# Side-chain replacements in a minibinder for a bacterial nucleotidyl transferase domain protein

The target is a bacterial polymerase nucleotidyl transferase domain-containing protein.

Target sequence: MNRENLIAFLKAHGAEIRGYGVKSLALFGSVARDEATANSDIDLLVEFDGKVTFDCYMDLKFFLEDSLGCPVDVVSKKMLKPQIRDVIETEAIYVS

Starting binder sequence: PFEHLSLKELKKEYKRLVRNYIEDIITGAMIIDKGLKDIKELDLDDKEDREFKEYWLEFFPDIFKTIKKFGNKVKEAKNELKKRQ

Structure prediction before any mutation:
Amino acid sequence: MNRENLIAFLKAHGAEIRGYGVKSLALFGSVARDEATANSDIDLLVEFDGKVTFDCYMDLKFFLEDSLGCPVDVVSKKMLKPQIRDVIETEAIYVS
Amino acid sequence: PFEHLSLKELKKEYKRLVRNYIEDIITGAMIIDKGLKDIKELDLDDKEDREFKEYWLEFFPDIFKTIKKFGNKVKEAKNELKKRQ
């Protein structure tokens, strides 16, 4: 799946994604650089509304993987060390 | 919870529950490992680092609770399969 098709998919499913408590969603990593291969994971940077449960985190991951047919790595902003958040944010391509 | 499923549907649902349970365990373990490693590198004189640690201390038990909940669902499905066979 290329970057533009992924962005279109994520925008089209915005309401469902927000239903998992997602405040913002961004691409990063190889798919954001348009360098993804068939074996690449899709890396998504996610900010949740307030406190996320692991149940919601996994439900979002399952929804995306089932819909996209490939592995998705969901990274919550709060899971990033404070020192590296700005670096990841610089690379991020926000969808919402 | 499973009484409205046929035997064929129940076998299919059991396989799905087992797969999701395994994924919960694998993903949860990876997240716990990363969180513990990151906490060891923190400067606890820094407010943001203290807040980061507090986030993880709250999230770790939730990971275990979720895995336990899914494990109970798998056990319930397995018991129902045993009753019908």

All structures and all gains or losses in binding described here are computed predictions, untested by experiment.

## 1. Candidate I63D

The replacement I63D, in the binder's second helix, is predicted to be strongly deleterious. I63 rests against target F54, whereas the aspartate candidate cannot be placed on the target with confidence. Burying a charge against an aromatic ring is the likely cost. The starting design remains the parent.

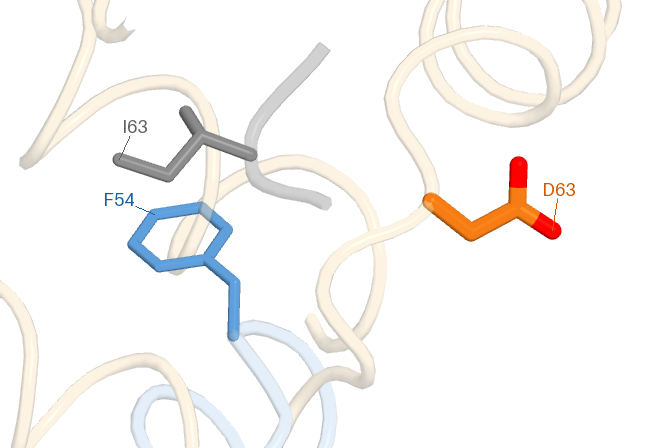
I63D is overlaid on the parent's pose beside target F54, with the old side chain gray, the new one orange and the target residue blue. In every panel, a dashed line is a polar contact in that particular model; some don't hold up in repeat predictions, and the text doesn't count them.

## 2. Candidate K68V

K68V, also in the second helix, ranks higher and becomes the parent. Neither lysine nor valine keeps a steady contact with the target, and binder T27 loses its contact with target F54. The interface contacts therefore do not explain the gain.

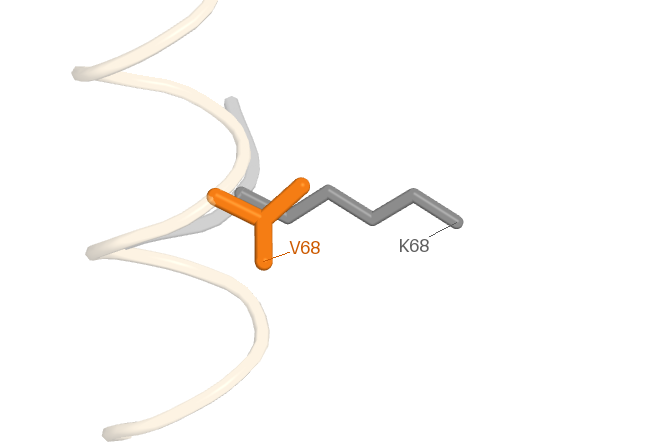
K68V is shown with no target residue near enough to draw.

## 3. Candidate D62L

D62L ranks far below the parent. From the second helix, D62 lies against target T53 and hydrogen-bonds to the backbone of target F54. Leucine cannot make that bond and only grazes target V52, T53 and F54. New hydrogen bonds from binder T66 to target D55 apparently fail to compensate.

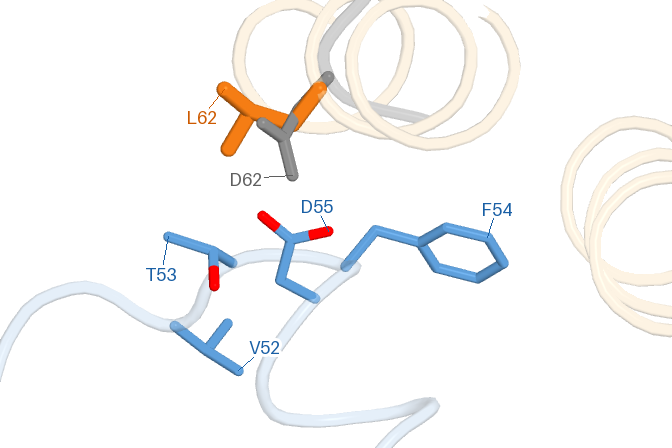
D62L appears with target V52, T53, F54 and D55.

## 4. Candidate I63W

I63W is predicted to be deleterious. Tryptophan still meets target F54, as isoleucine does, but binder F59 loses contact with target M79. The bulky indole may disturb the neighboring packing, suggesting that size matters here as well as hydrophobicity.

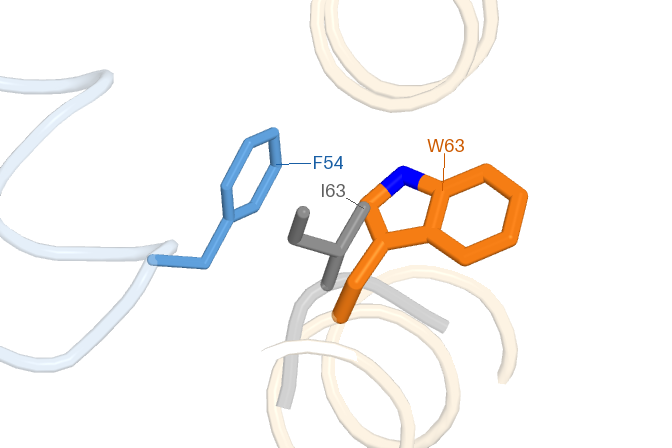
I63W is drawn beside target F54.

## 5. Candidate E23Q

E23Q, in the first helix, is predicted to be neutral and is not kept. Glutamate and glutamine both lie against target F62, and binder T27 gains a contact with target K61. The contact with the ring seems to depend on their shared shape more than on charge.

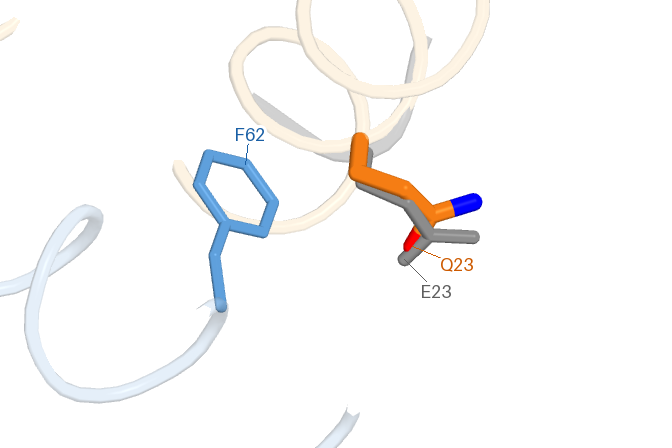
E23Q is shown next to target F62.

## 6. Candidate W56I

With W56I, in the second helix, the design ranks far lower. The parent's tryptophan leans on target M79, while the candidate has no reliable bound arrangement. A short, beta-branched side chain may fill this space poorly or support the helix less well.

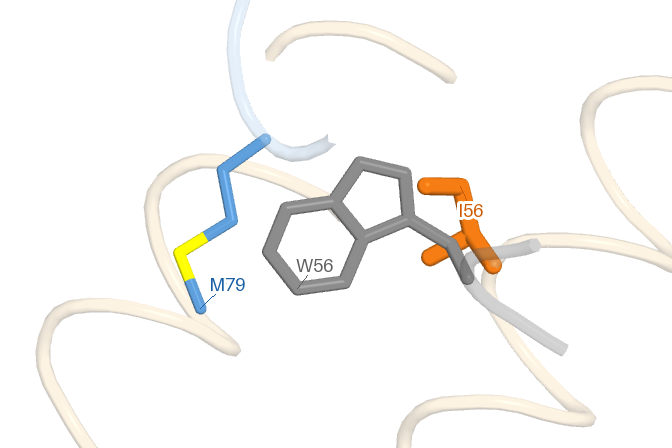
W56I is overlaid on the parent's pose beside target M79.

## 7. Candidate R19K

R19K ranks about level with the parent, which stays in place. This first-helix arginine only brushes target D66, and lysine makes no lasting target contact. Exchanging one positive side chain for another at so marginal a contact plausibly costs little.

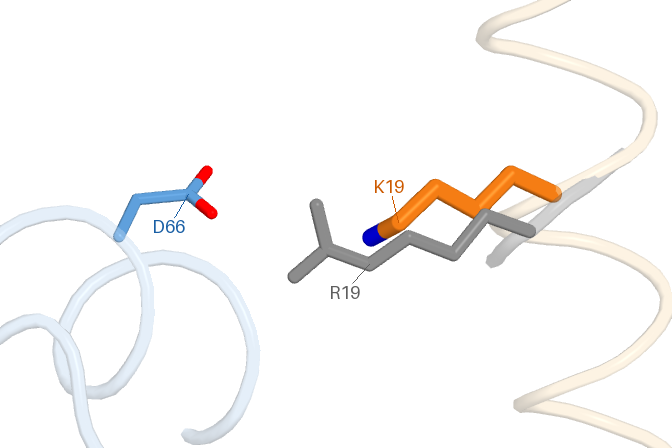
R19K appears with target D66.

## 8. Candidate D24G

D24G, in the first helix, is predicted to be beneficial and is carried forward. Aspartate presses against target F54 and M58, which glycine scarcely reaches. Binder T27 now meets target F54, and binder F70 meets target M58 and F62. Removing a carboxylate from this nonpolar patch probably avoids the cost of stripping water from a charge.

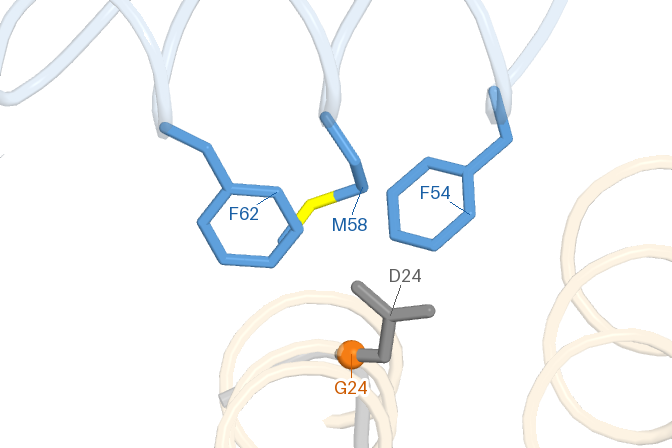
D24G is drawn with target F54, M58 and F62.

## 9. Candidate Y55F

Y55F, in the second helix, ranks higher and gives the new parent. Phenylalanine keeps tyrosine's contacts with target K78 and M79 and adds target V52. Binder T27, I31 and F59 gain contacts with target Y57, M79 and V52, respectively, although binder E58 loses a salt bridge to target K51. Without its hydroxyl, the ring may settle more easily among nonpolar neighbors.

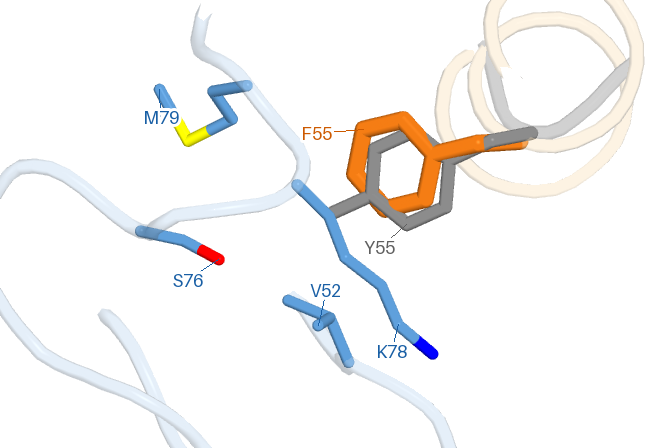
Y55F is shown among target V52, S76, K78 and M79.

## 10. Candidate D62Y

D62Y ranks lower than the parent. Tyrosine touches target T53 and K51 and hydrogen-bonds to the latter, but aspartate's bond to the target F54 backbone disappears. The new contacts, even with a restored salt bridge from binder E58 to target K51, seem a poor exchange for the acidic side chain.

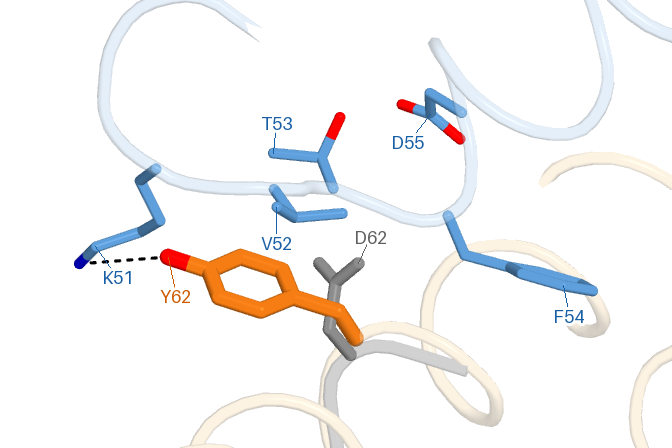
D62Y appears alongside target K51 through D55.

## 11. Candidate D62V

D62V is predicted to be deleterious. Valine preserves the contact with target T53 but has no polar group to offer the target F54 backbone. Nonpolar packing alone appears insufficient at this position.

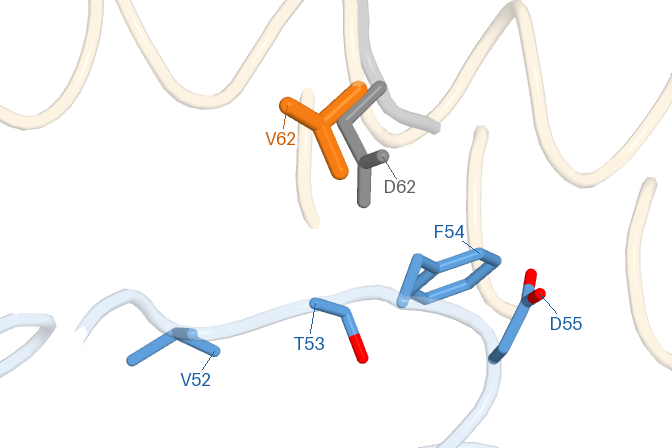
D62V is drawn with target V52, T53, F54 and D55.

## 12. Candidate N20R

N20R, in the first helix, leaves the ranking essentially unchanged and is not adopted. Arginine lies against target F62 just as asparagine does. Elsewhere, binder I67 gains a contact with target F54, while binder D49 loses a hydrogen bond to target Q83. The added length and charge bring no evident advantage.

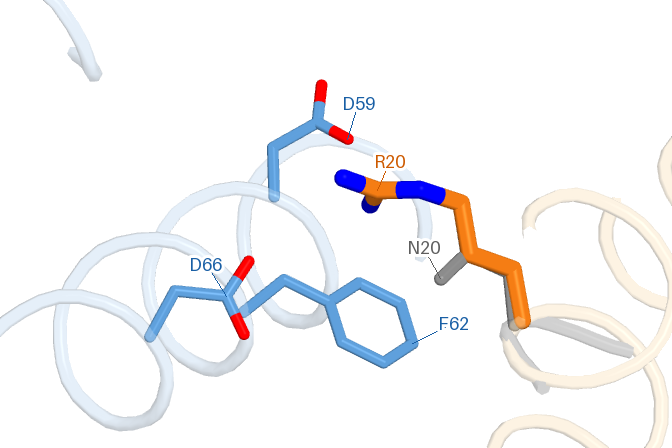
N20R is shown with target D59, F62 and D66.

## 13. Candidate K73R

K73R, in the second helix, is predicted to be neutral, so the parent stands. Lysine has no persistent target contact, and arginine only skims target D55. The opposite charges probably meet too loosely to matter.

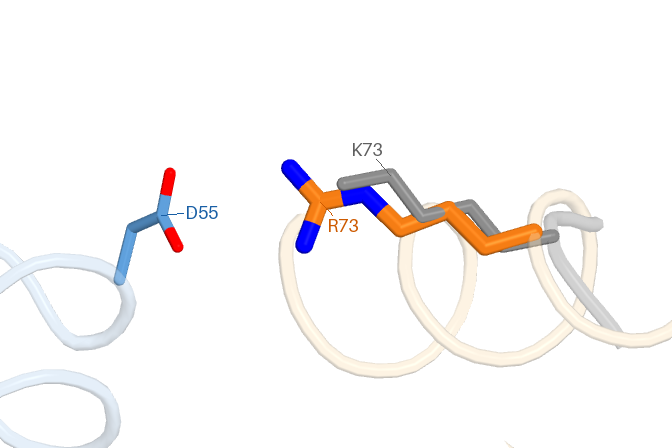
K73R appears beside target D55.

## 14. Candidate N20S

N20S ranks alongside the parent and is set aside. Serine retains the contact with target F62, and the other contacts are unchanged. Since asparagine, arginine and serine fare alike, this position appears tolerant of polar side chains of quite different sizes.

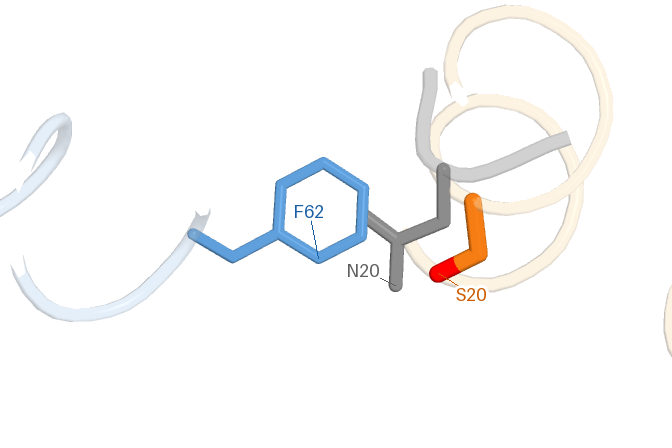
N20S is drawn next to target F62.

## 15. Candidate D62E

D62E is predicted to be neutral, and the parent keeps its aspartate. Glutamate gives up target T53 and the backbone bond to target F54, forming a salt bridge with target K51 instead. Binder T66 also gains hydrogen bonds to target D55. The backbone bond thus seems replaceable when a carboxylate at this position finds another partner.

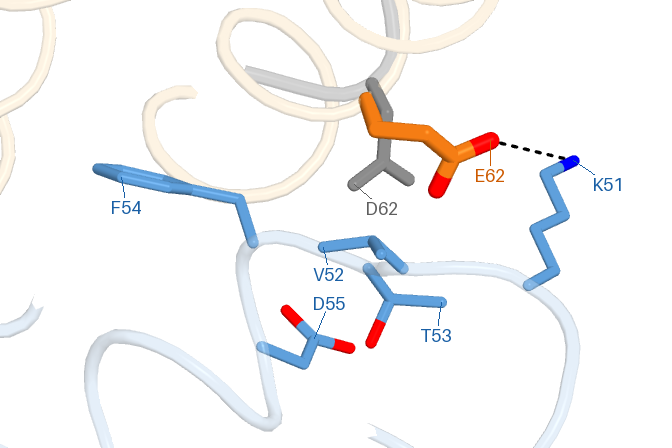
D62E is shown alongside target K51 through D55.

## 16. Candidate G24L

G24L ranks about the same as the parent and is not retained. Leucine packs against target F54, M58 and F62, where glycine makes little or no contact, but binder T27 loses target F54 and Y57. These changes may cancel. The tie suggests that the benefit of D24G comes from removing aspartate rather than from small size.

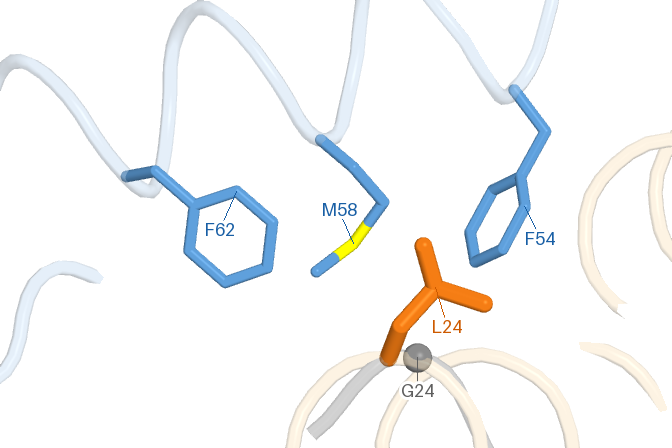
G24L appears with target F54, M58 and F62.

## 17. Candidate I31Y

I31Y, in the first helix, ranks lower. Isoleucine touches target F54, Y57 and M79. Tyrosine keeps the latter two and hydrogen-bonds to target Y57, but no longer meets F54. The added bond apparently cannot make up for the fit of the compact aliphatic side chain.

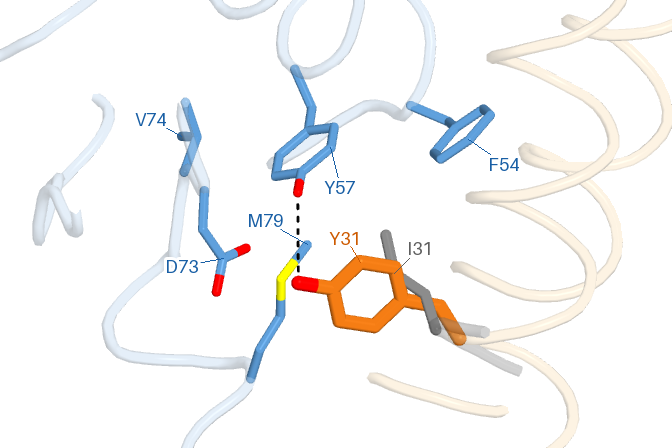
I31Y is drawn among target F54, Y57, D73, V74 and M79.

## 18. Candidate W56M

W56M is predicted to be neutral and is not carried forward. Methionine makes only glancing contact with target K78 and M79, while binder F59 gains a contact with M79. The indole thus appears dispensable, and a flexible, unbranched chain may be accommodated where isoleucine is not.

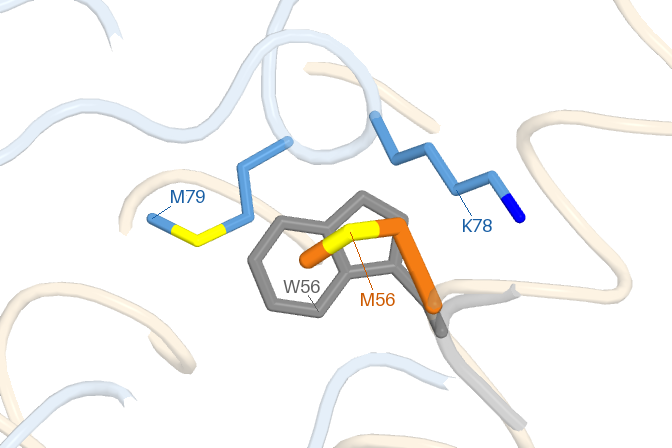
W56M is shown beside target K78 and M79.

## 19. Candidate D38N

D38N, in the first helix, ranks level with the parent, which is retained. Asparagine preserves the contact with target K81, although binder E41 loses its salt bridge to that lysine. Charge pairing here seems to contribute little.

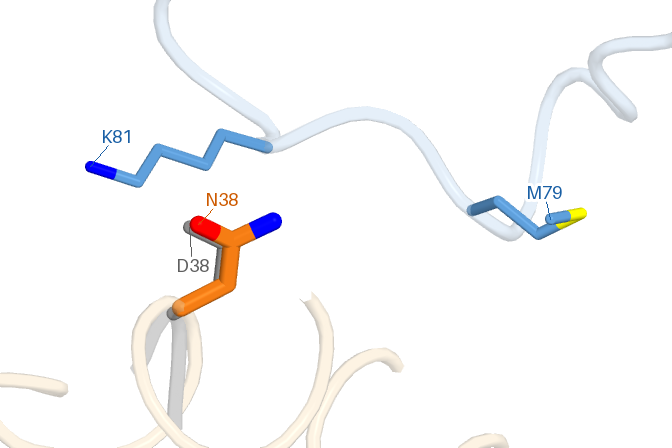
D38N appears with target M79 and K81.

## What the predictions favor

The best design carries K68V, D24G and Y55F. It ranks far above the start in predicted binding, and its interface is modelled with confidence.

Final binder sequence: PFEHLSLKELKKEYKRLVRNYIEGIITGAMIIDKGLKDIKELDLDDKEDREFKEFWLEFFPDIFKTIVKFGNKVKEAKNELKKRQ

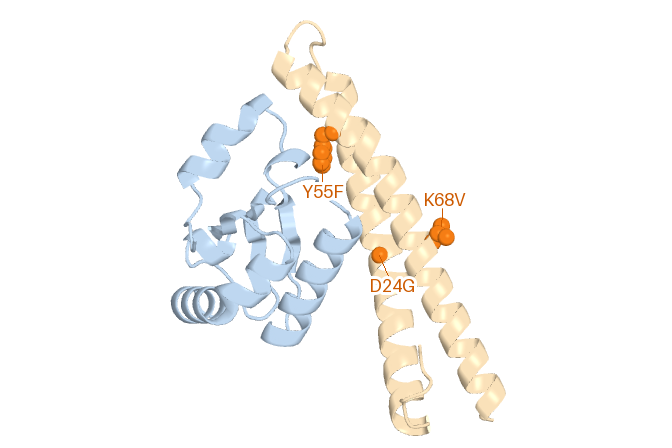
The final complex shows the target in pale blue and the binder in pale orange, with side chains that differ from the start as orange spheres.

The predictions favor a binder whose two helices cover the nonpolar surface around target F54, Y57, M58 and M79. In the final model, binder T27, I31, F59, I63 and T66 surround target F54, while binder F52, F55 and W56 gather around target M79, with F52 extending to target P82.

Compact aliphatic side chains are favored at binder positions 31 and 63, where the larger aromatics tried rank lower. Binder position 55 prefers phenylalanine to tyrosine, and position 56 accepts tryptophan or methionine but fares badly with isoleucine. Position 24 takes either glycine or leucine. Aspartate is best avoided at positions 24 and 63, which face the ring of target F54.

Binder position 62, in contrast, favors an acid: either aspartate bonded to the target backbone or glutamate paired with target K51. Leucine, valine and tyrosine are all predicted to weaken binding there. The polar replacements tried at binder positions 19, 20, 23, 38 and 73 make little predicted difference, and valine is preferred to lysine at position 68 for reasons the contacts do not reveal.